Mutating a minibinder against a ribonuclease H-like protein

The surface this binder covers is made of one face of a helix, a strand residue and several neighboring loops. It belongs to a Brassicaceae polynucleotidyl transferase of the ribonuclease H-like superfamily, and the sequence shown may be one domain of that protein. All structures and binding outcomes here are computed from modeled complexes rather than measured.

Target sequence: MSTSTVETGYGGRIRVTVARNDRDITSEVRTFLCNKENANKIIGLDTERSVVGGDSEYPPESKLVILELSDGQNCLIIPLPYVQGNKLPVSLTNFLNLPDFTFTGVGINKALKMLKSECGLTCKNAVDIGPSSPIYEDWDNDSLTEDQINLAAANAYLAFKVGNLIREAMY

Starting minibinder, 67 residues: SEEEEYVDFIERAAKVFLEKGLSDEELVRKLLEAVKEVKESGNVTEDDVFELSEGLFAVIIDYLKNQ

In silico complex, binder last:
Amino acid sequence: MSTSTVETGYGGRIRVTVARNDRDITSEVRTFLCNKENANKIIGLDTERSVVGGDSEYPPESKLVILELSDGQNCLIIPLPYVQGNKLPVSLTNFLNLPDFTFTGVGINKALKMLKSECGLTCKNAVDIGPSSPIYEDWDNDSLTEDQINLAAANAYLAFKVGNLIREAMY
Amino acid sequence: SEEEEYVDFIERAAKVFLEKGLSDEELVRKLLEAVKEVKESGNVTEDDVFELSEGLFAVIIDYLKNQ
């Protein structure tokens, strides 16, 4: 488990965990569930993508390489595809489908379609706060740099903050 | 349509900011005017949604910078 502290640039400092196995993911989900500072039970959700393929025969494709979640104090970063060779843990699936949590993010509807298609993940209560940019950044989940971790964490944190600020506009 | 749903959400979010006084009122009102113009056009495009979304994020960033 790789853990660091990140200044988000949006006025928050968060503990960031890069989790590559079931145990670490499950541990961080429990942290989200027990976070009393997240009174509104809002989780910021974002994804990062890379461009793969693209040769004389096929156009390039966009693939998910990171899933990031934040509750305002913590950020869970999950590199994709999940390298443990198994499905993502049931603890994460159950968490994403809890009725009392709301998952907010920029372009989250598109991200969730890709998460379902590529990872079998679904999310019960999601609110999309705006479309994602059509421009994709080229990310590599094998060698995440400190700058990439910081950016992913800041993106999830921003999604969390926006969700809290405009919760009256949500169902 | 999906575009119309995004515009409706942006409008609701901007109204929250206006009612709560969270950001510069002039900035929020400019966003609401842009929303009105897009809705009155009768043809909401993806470019319209991206422009309005950028306006909403400008409102949000204004709030976050002034905390």

The target's helix presents Val162, Leu165, Ile166, Glu168 and Ala169. Nearby lie its strand residue Asp128, the loop from Ile129 to Pro134, and the loop residues Tyr10 and Val106. The binder meets this surface with its first and third helices, and the starting sequence serves as the best design so far.

Trial 1. Consider Tyr6→Arg with Ala13→Ser, both in the binder's first helix. Tyr6 hydrogen-bonds to the target's Asp128 and rests against Gly130, while Ala13 touches the target's Ile166. Does the pair raise, lower or preserve predicted binding?

Result: It lowers it, and neither mutation is kept. The variant cannot be placed reliably on the target, so its contacts are unknown. Arginine might seem a natural partner for aspartate, but losing the ring, or putting a hydroxyl beside a nonpolar isoleucine, may outweigh any attraction.

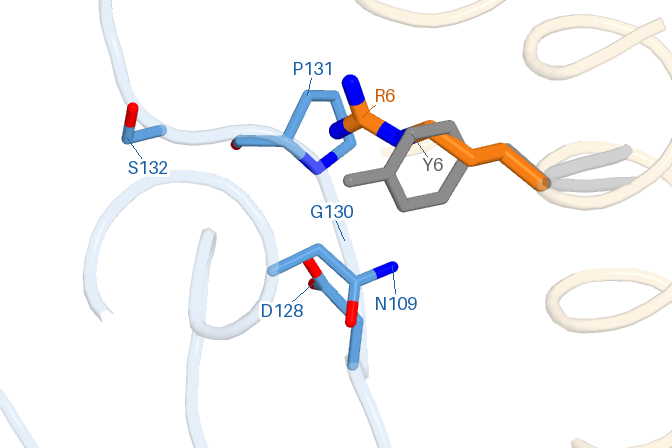
Tyr6→Arg laid onto the earlier design's pose, with the old side chain gray, the new one orange and target residues, including Asp128, Gly130 and Pro131, blue. Here and below, any dashes link polar atoms that lie close in one sampled model; the text follows the consensus of the predictions, so the two can differ.

Trial 2. Gly55, in the binder's third helix, has no lasting contact with the target. Is the Gly55→Arg variant predicted to be a stronger binder?

Result: No, it is predicted to be weaker, and the starting design stays. No dependable bound arrangement emerges, and the contacts do not explain the loss.

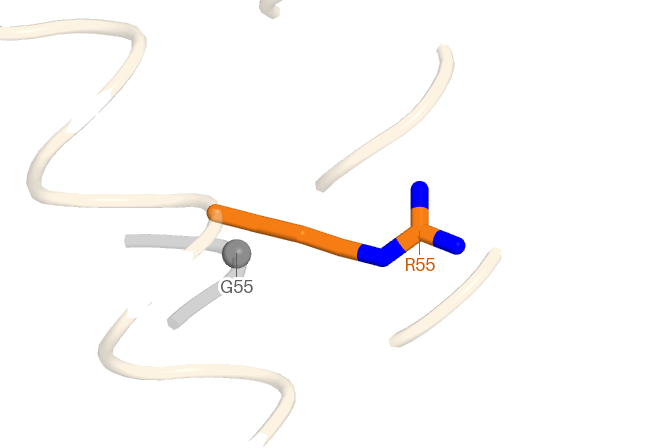
Gly55→Arg, with no target residue close enough to be drawn.

Trial 3. The binder's Glu54, also in the third helix, makes no consistent contact with the target. Is Glu54→Asp expected to increase affinity?

Result: Yes, an increase is expected, and Asp54 joins the best design so far. The side chain keeps its negative charge and becomes one carbon shorter. It still does not engage the target, so the contacts offer no reason for the gain.

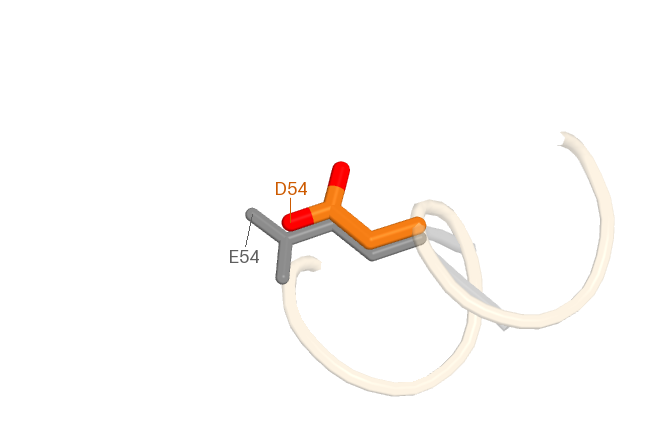
Glu54→Asp, with no target residue near enough to show.

Trial 4. The binder's Tyr6 lies along the target's Asp128, Gly130 and Pro131, and Ile61, in the third helix, meets the target's Tyr10. Is Tyr6→Lys with Ile61→Leu likely to make the binder stickier?

Result: No, it is predicted to be far less sticky, and both are dropped. Its position on the target is uncertain. Lysine cannot supply tyrosine's flat surface, and leucine branches differently from isoleucine, so either could spoil the fit.

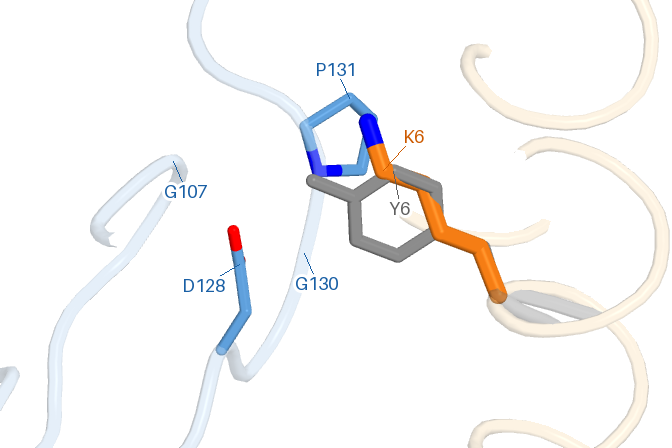
Tyr6→Lys laid onto the earlier design's pose, beside the target's Gly107, Asp128, Gly130 and Pro131.

Trial 5. Consider Phe9→Leu with Gly55→Arg. Phe9, in the binder's first helix, sits against the target's Ile129, Ile166 and Met170, while Gly55 has no regular partner. Does the pair raise, lower or preserve predicted binding?

Result: It raises it greatly, and both are carried forward. Leu9 nestles against the target's Ile129 and Ala169, Arg55 forms no stable contact, and the binder's Ile61 now reaches the target's Leu158. A smaller residue at position 9 may let the helices settle better. Gly55→Arg alone hurt in the starting design, but Phe9→Leu is not tested alone, so the credit belongs to the pair.

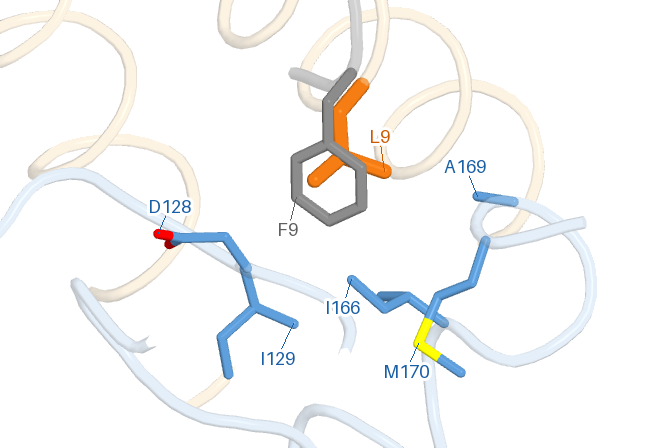
Phe9→Leu among the target's Asp128, Ile129, Ile166, Ala169 and Met170.

Trial 6. The binder's Tyr6 still hydrogen-bonds to the target's Asp128, and Ile61 spans the target's Tyr10 and Leu158. Is the variant with Tyr6→Gln and Ile61→Val predicted to be a stronger binder?

Result: No, it is predicted to be far weaker and is set aside. Gln6 only grazes the target's Asn109 and Asp128, and Val61 loses its hold. The binder's Leu9 and Val49 also part from the target's Ile129 and Pro131, respectively. New hydrogen bonds, from binder Glu2 to target Asn109 and from binder Ser53 to the target's Ile129 backbone, apparently cannot replace the lost packing.

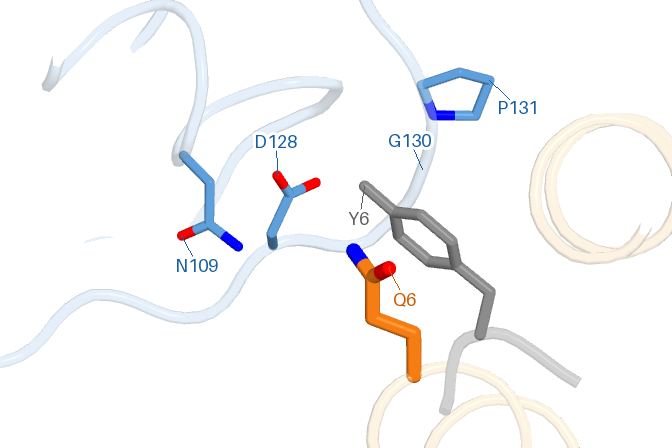
Tyr6→Gln beside the target's Asn109, Asp128, Gly130 and Pro131.

Trial 7. In the binder's third helix, Val49 touches the target's Pro131, and Phe57 covers the target's Val106, Ile129, Leu158 and Val162. Is Val49→Ala with Phe57→Gly expected to increase affinity?

Result: No; a large decrease is expected, and neither is kept. The modeled complex is too uncertain to read. Both mutations remove nonpolar surface, and glycine may also loosen the helix, any of which could account for the drop.

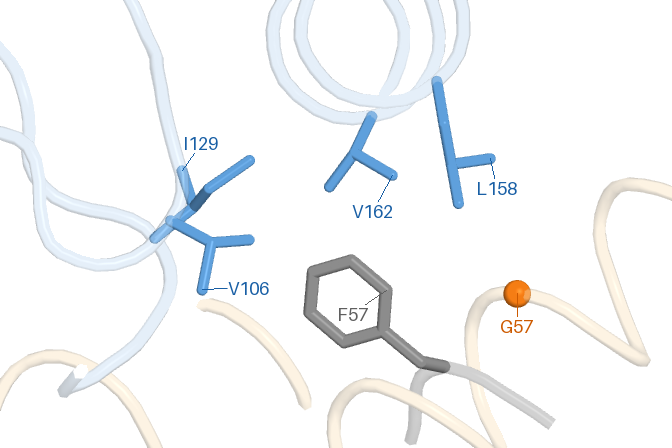
Phe57→Gly with the target's Val106, Ile129, Leu158 and Val162.

Trial 8. The binder's Leu9 rests on the target's Ile129 and Ala169, while Lys65, late in the third helix, brushes the target's Gly9. Is Leu9→Ile with Lys65→His likely to make the binder stickier?

Result: No, it is predicted to be much less sticky, and the pair is discarded. His65 brushes the same glycine, but Ile9 merely skims the target's Asp128, Ile166 and Ala169. The binder's Ile61 and Leu64 lose the target's Leu158 and Leu165, respectively. Isoleucine branches closer to the backbone than leucine and may seat poorly here, although the histidine could contribute.

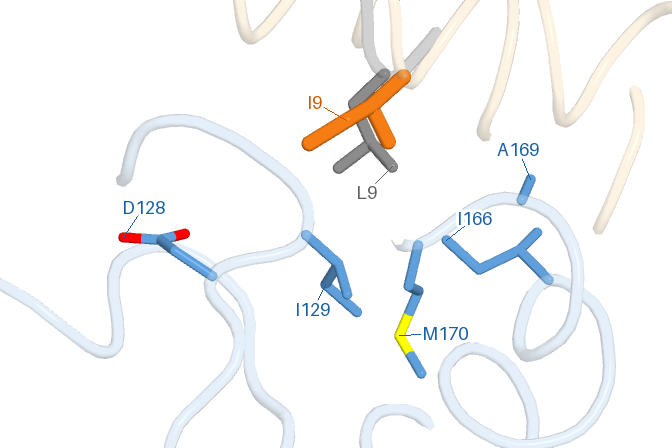
Leu9→Ile among the target's Asp128, Ile129, Ile166, Ala169 and Met170.

Trial 9. Consider Val16→Lys with Phe50→Ile. Val16, in the binder's first helix, lightly touches the target's Leu165, Glu168 and Ala169. Phe50, in the third, lies along the target's Pro131, Ser132 and Ser133. Does the pair raise, lower or preserve predicted binding?

Result: It lowers it sharply, and the best design so far stands. There is no trustworthy placement to inspect. A charge near the target's Leu165 or a poorer fit along the loop could be responsible, and the two cannot be separated.

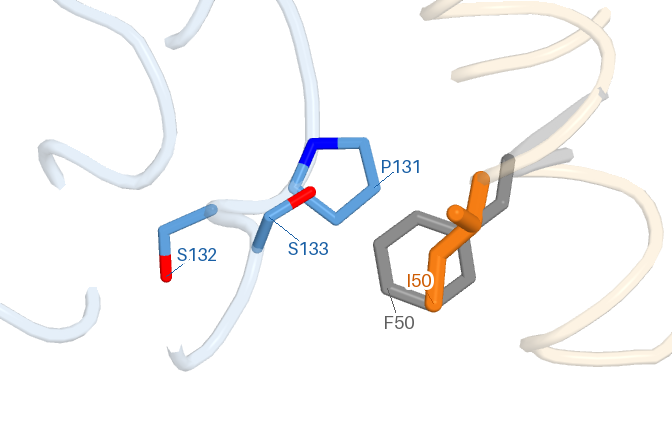
Phe50→Ile beside the target's Pro131, Ser132 and Ser133.

Trial 10. Ser23 lies in a binder loop and Asn66 near the end of the third helix, neither in sustained contact with the target. Is the variant with Ser23→Gly and Asn66→Ser predicted to be a stronger binder?

Result: Yes, it is predicted to be stronger, and both enter the best design so far. Neither new residue engages the target, so contacts leave the gain unexplained. Glycine might ease the loop's turn, but that is conjecture.

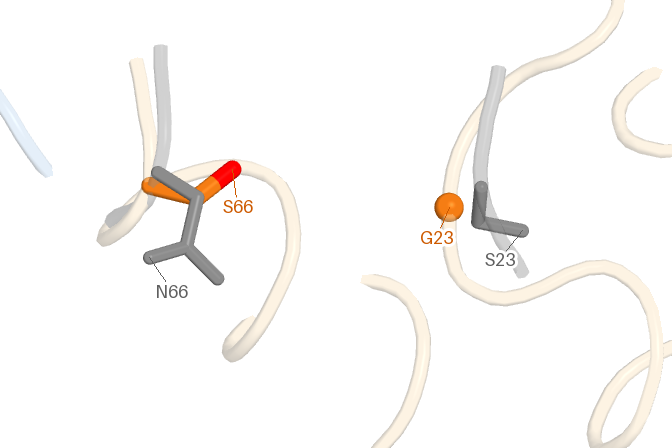
Ser23→Gly and Asn66→Ser, with no target residue close enough to appear.

Trial 11. The binder's Phe50 now follows the target's loop from Pro131 to Pro134, and Phe57 meets the target's Val106, Ile129 and Val162. Is Phe50→Ile with Phe57→Tyr expected to increase affinity?

Result: No; a decrease is expected, so both phenylalanines stay. Ile50 reaches only the target's Pro131 and Ser132. Tyr57 leaves the target's Val162 and hydrogen-bonds to the backbone of Ile129 and Gly130, and the binder's Tyr6 and Ser53 gain hydrogen bonds too. These polar links may not repay the lost packing and the cost of taking a hydroxyl out of water.

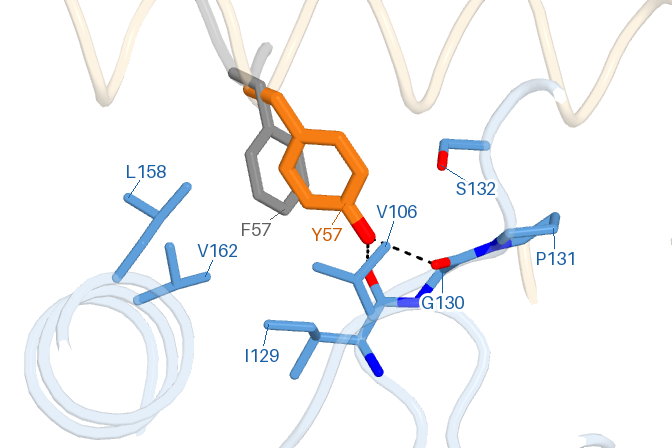
Phe57→Tyr with target residues including Val106, Ile129, Gly130 and Val162.

Trial 12. The binder's Phe57 occupies that same nonpolar patch, and Leu64, two turns along, touches the target's Tyr10, Lys161 and Leu165. Is Phe57→Gln with Leu64→Ile likely to make the binder stickier?

Result: No, it is predicted to be less sticky, and neither is retained. Ile64 keeps leucine's partners, whereas Gln57 just grazes the target's Val106. The binder's Val16 gains packing with the target's Glu168 and Ala169, and its Lys65 with the target's Tyr10. The missing ring seems the likelier cause, though it is not isolated.

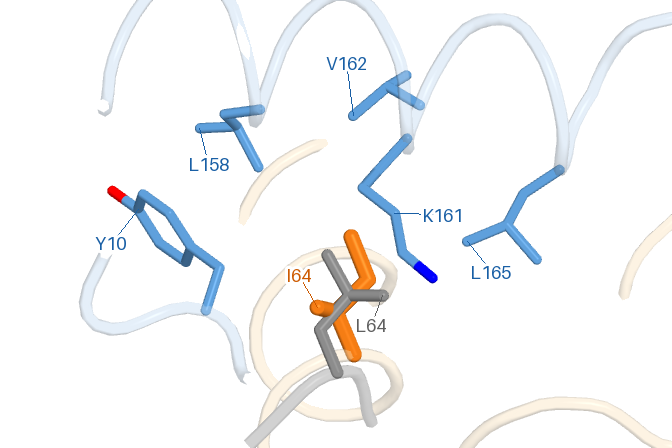
Leu64→Ile with target residues including Tyr10, Lys161 and Leu165.

Trial 13. Consider Phe50→Arg with Ile60→Ala, both in the binder's third helix. Phe50 covers the target's Pro131 to Pro134, and Ile60 leans on the target's Val162. Does the pair raise, lower or preserve predicted binding?

Result: It roughly preserves it, and the pair is not adopted. Arg50 holds only the target's Pro131, and Ala60 faintly touches the target's Val162 and Leu165. Binder Phe17 gains target Ile166, while binder Leu64 loses target Tyr10. Both mutated positions appear tolerant, unless opposing effects cancel.

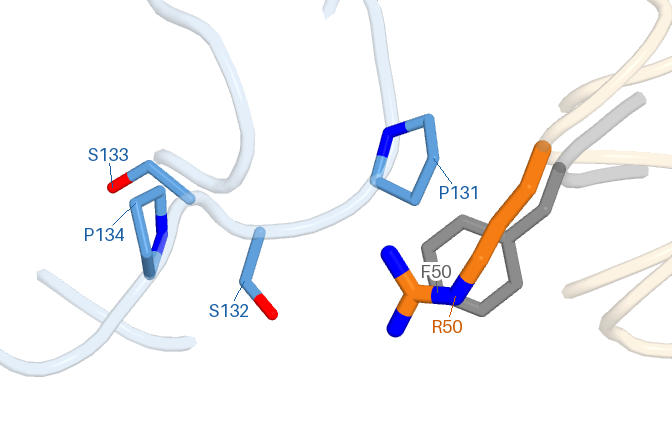
Phe50→Arg along the target's loop from Pro131 to Pro134.

Trial 14. Arg12, in the binder's first helix, rests against the target's Ala169 and hydrogen-bonds to its backbone. Is the Arg12→Asn variant predicted to be a stronger binder?

Result: No, it is predicted to bind about as well, and Arg12 stays. Asn12 keeps the packing without the hydrogen bond, and the binder's Leu9 picks up the target's Met170. Either that bond contributes little or the new contact offsets its loss.

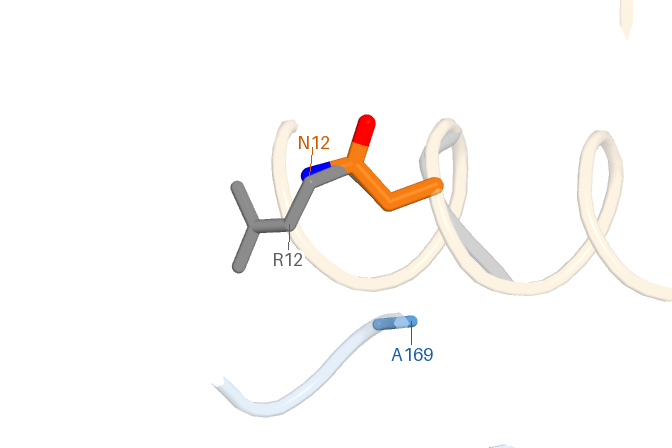
Arg12→Asn beside the target's Ala169.

Trial 15. The ring of the binder's Phe50 runs along the target's Pro131, Ser132, Ser133 and Pro134. Is Phe50→Tyr expected to increase affinity?

Result: No; little change is expected, and Phe50 remains. Tyr50 stays against the target's Pro131 and hydrogen-bonds to the Ser132 backbone, seemingly an even trade for the broader packing.

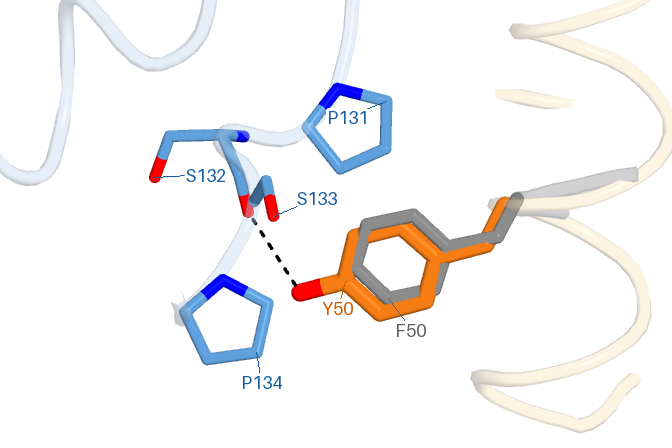
Phe50→Tyr with the target's Pro131, Ser132, Ser133 and Pro134.

Trial 16. The binder's Ile61 sits against the target's Tyr10 and Leu158. Is Ile61→Asp likely to make the binder stickier?

Result: No, it is predicted to be far less sticky, and Ile61 stays. Asp61 scarcely reaches the target's Tyr10. Elsewhere, binder Phe50 loses target Ser132, and binder Tyr6 gains a hydrogen bond to the target's Gly130 backbone. A short, charged side chain probably cannot cover this nonpolar site and is costly to shield from water.

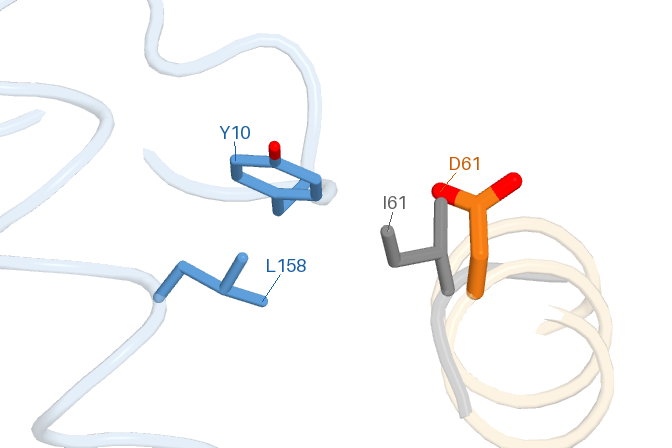
Ile61→Asp beside the target's Tyr10 and Leu158.

The best design overall comes from trial 10. It carries Phe9→Leu, Ser23→Gly, Glu54→Asp, Gly55→Arg and Asn66→Ser, has a confidently modeled interface, and is predicted to bind far better than the start.

Final sequence: SEEEEYVDLIERAAKVFLEKGLGDEELVRKLLEAVKEVKESGNVTEDDVFELSDRLFAVIIDYLKSQ

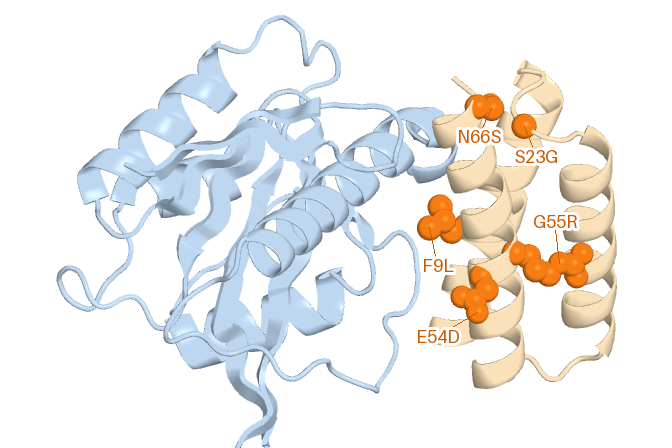
The whole final complex, with the target pale blue, the binder pale orange and side chains that differ from the start as orange spheres.

Against this target, the predictions favor well-fitted nonpolar packing from two helices. In the binder's third helix, they favor phenylalanine at 57 over the target's Val106, Ile129 and Val162, and isoleucine at 61 against its Tyr10 and Leu158. In the first, they favor tyrosine at 6, bonded to the target's Asp128, and leucine at 9 against its Ile129 and Ala169. Only position 61 among these is tested alone, so the other preferences are inferred from paired mutations. The binder's Ala13, Phe17, Val49, Ser53, Tyr63 and Leu64 extend the packing, and its Lys20 forms a salt bridge with the target's Glu168.

The predictions leave some freedom at binder positions 12, 50 and 60, although both variants with Ile50 fare worse. They disfavor aspartate at 61 and every combination tried that replaces Tyr6, Phe57 or Leu9, even where new hydrogen bonds appear. Positions without direct contact deserve attention too, since all the retained mutations except Phe9→Leu lie at such sites.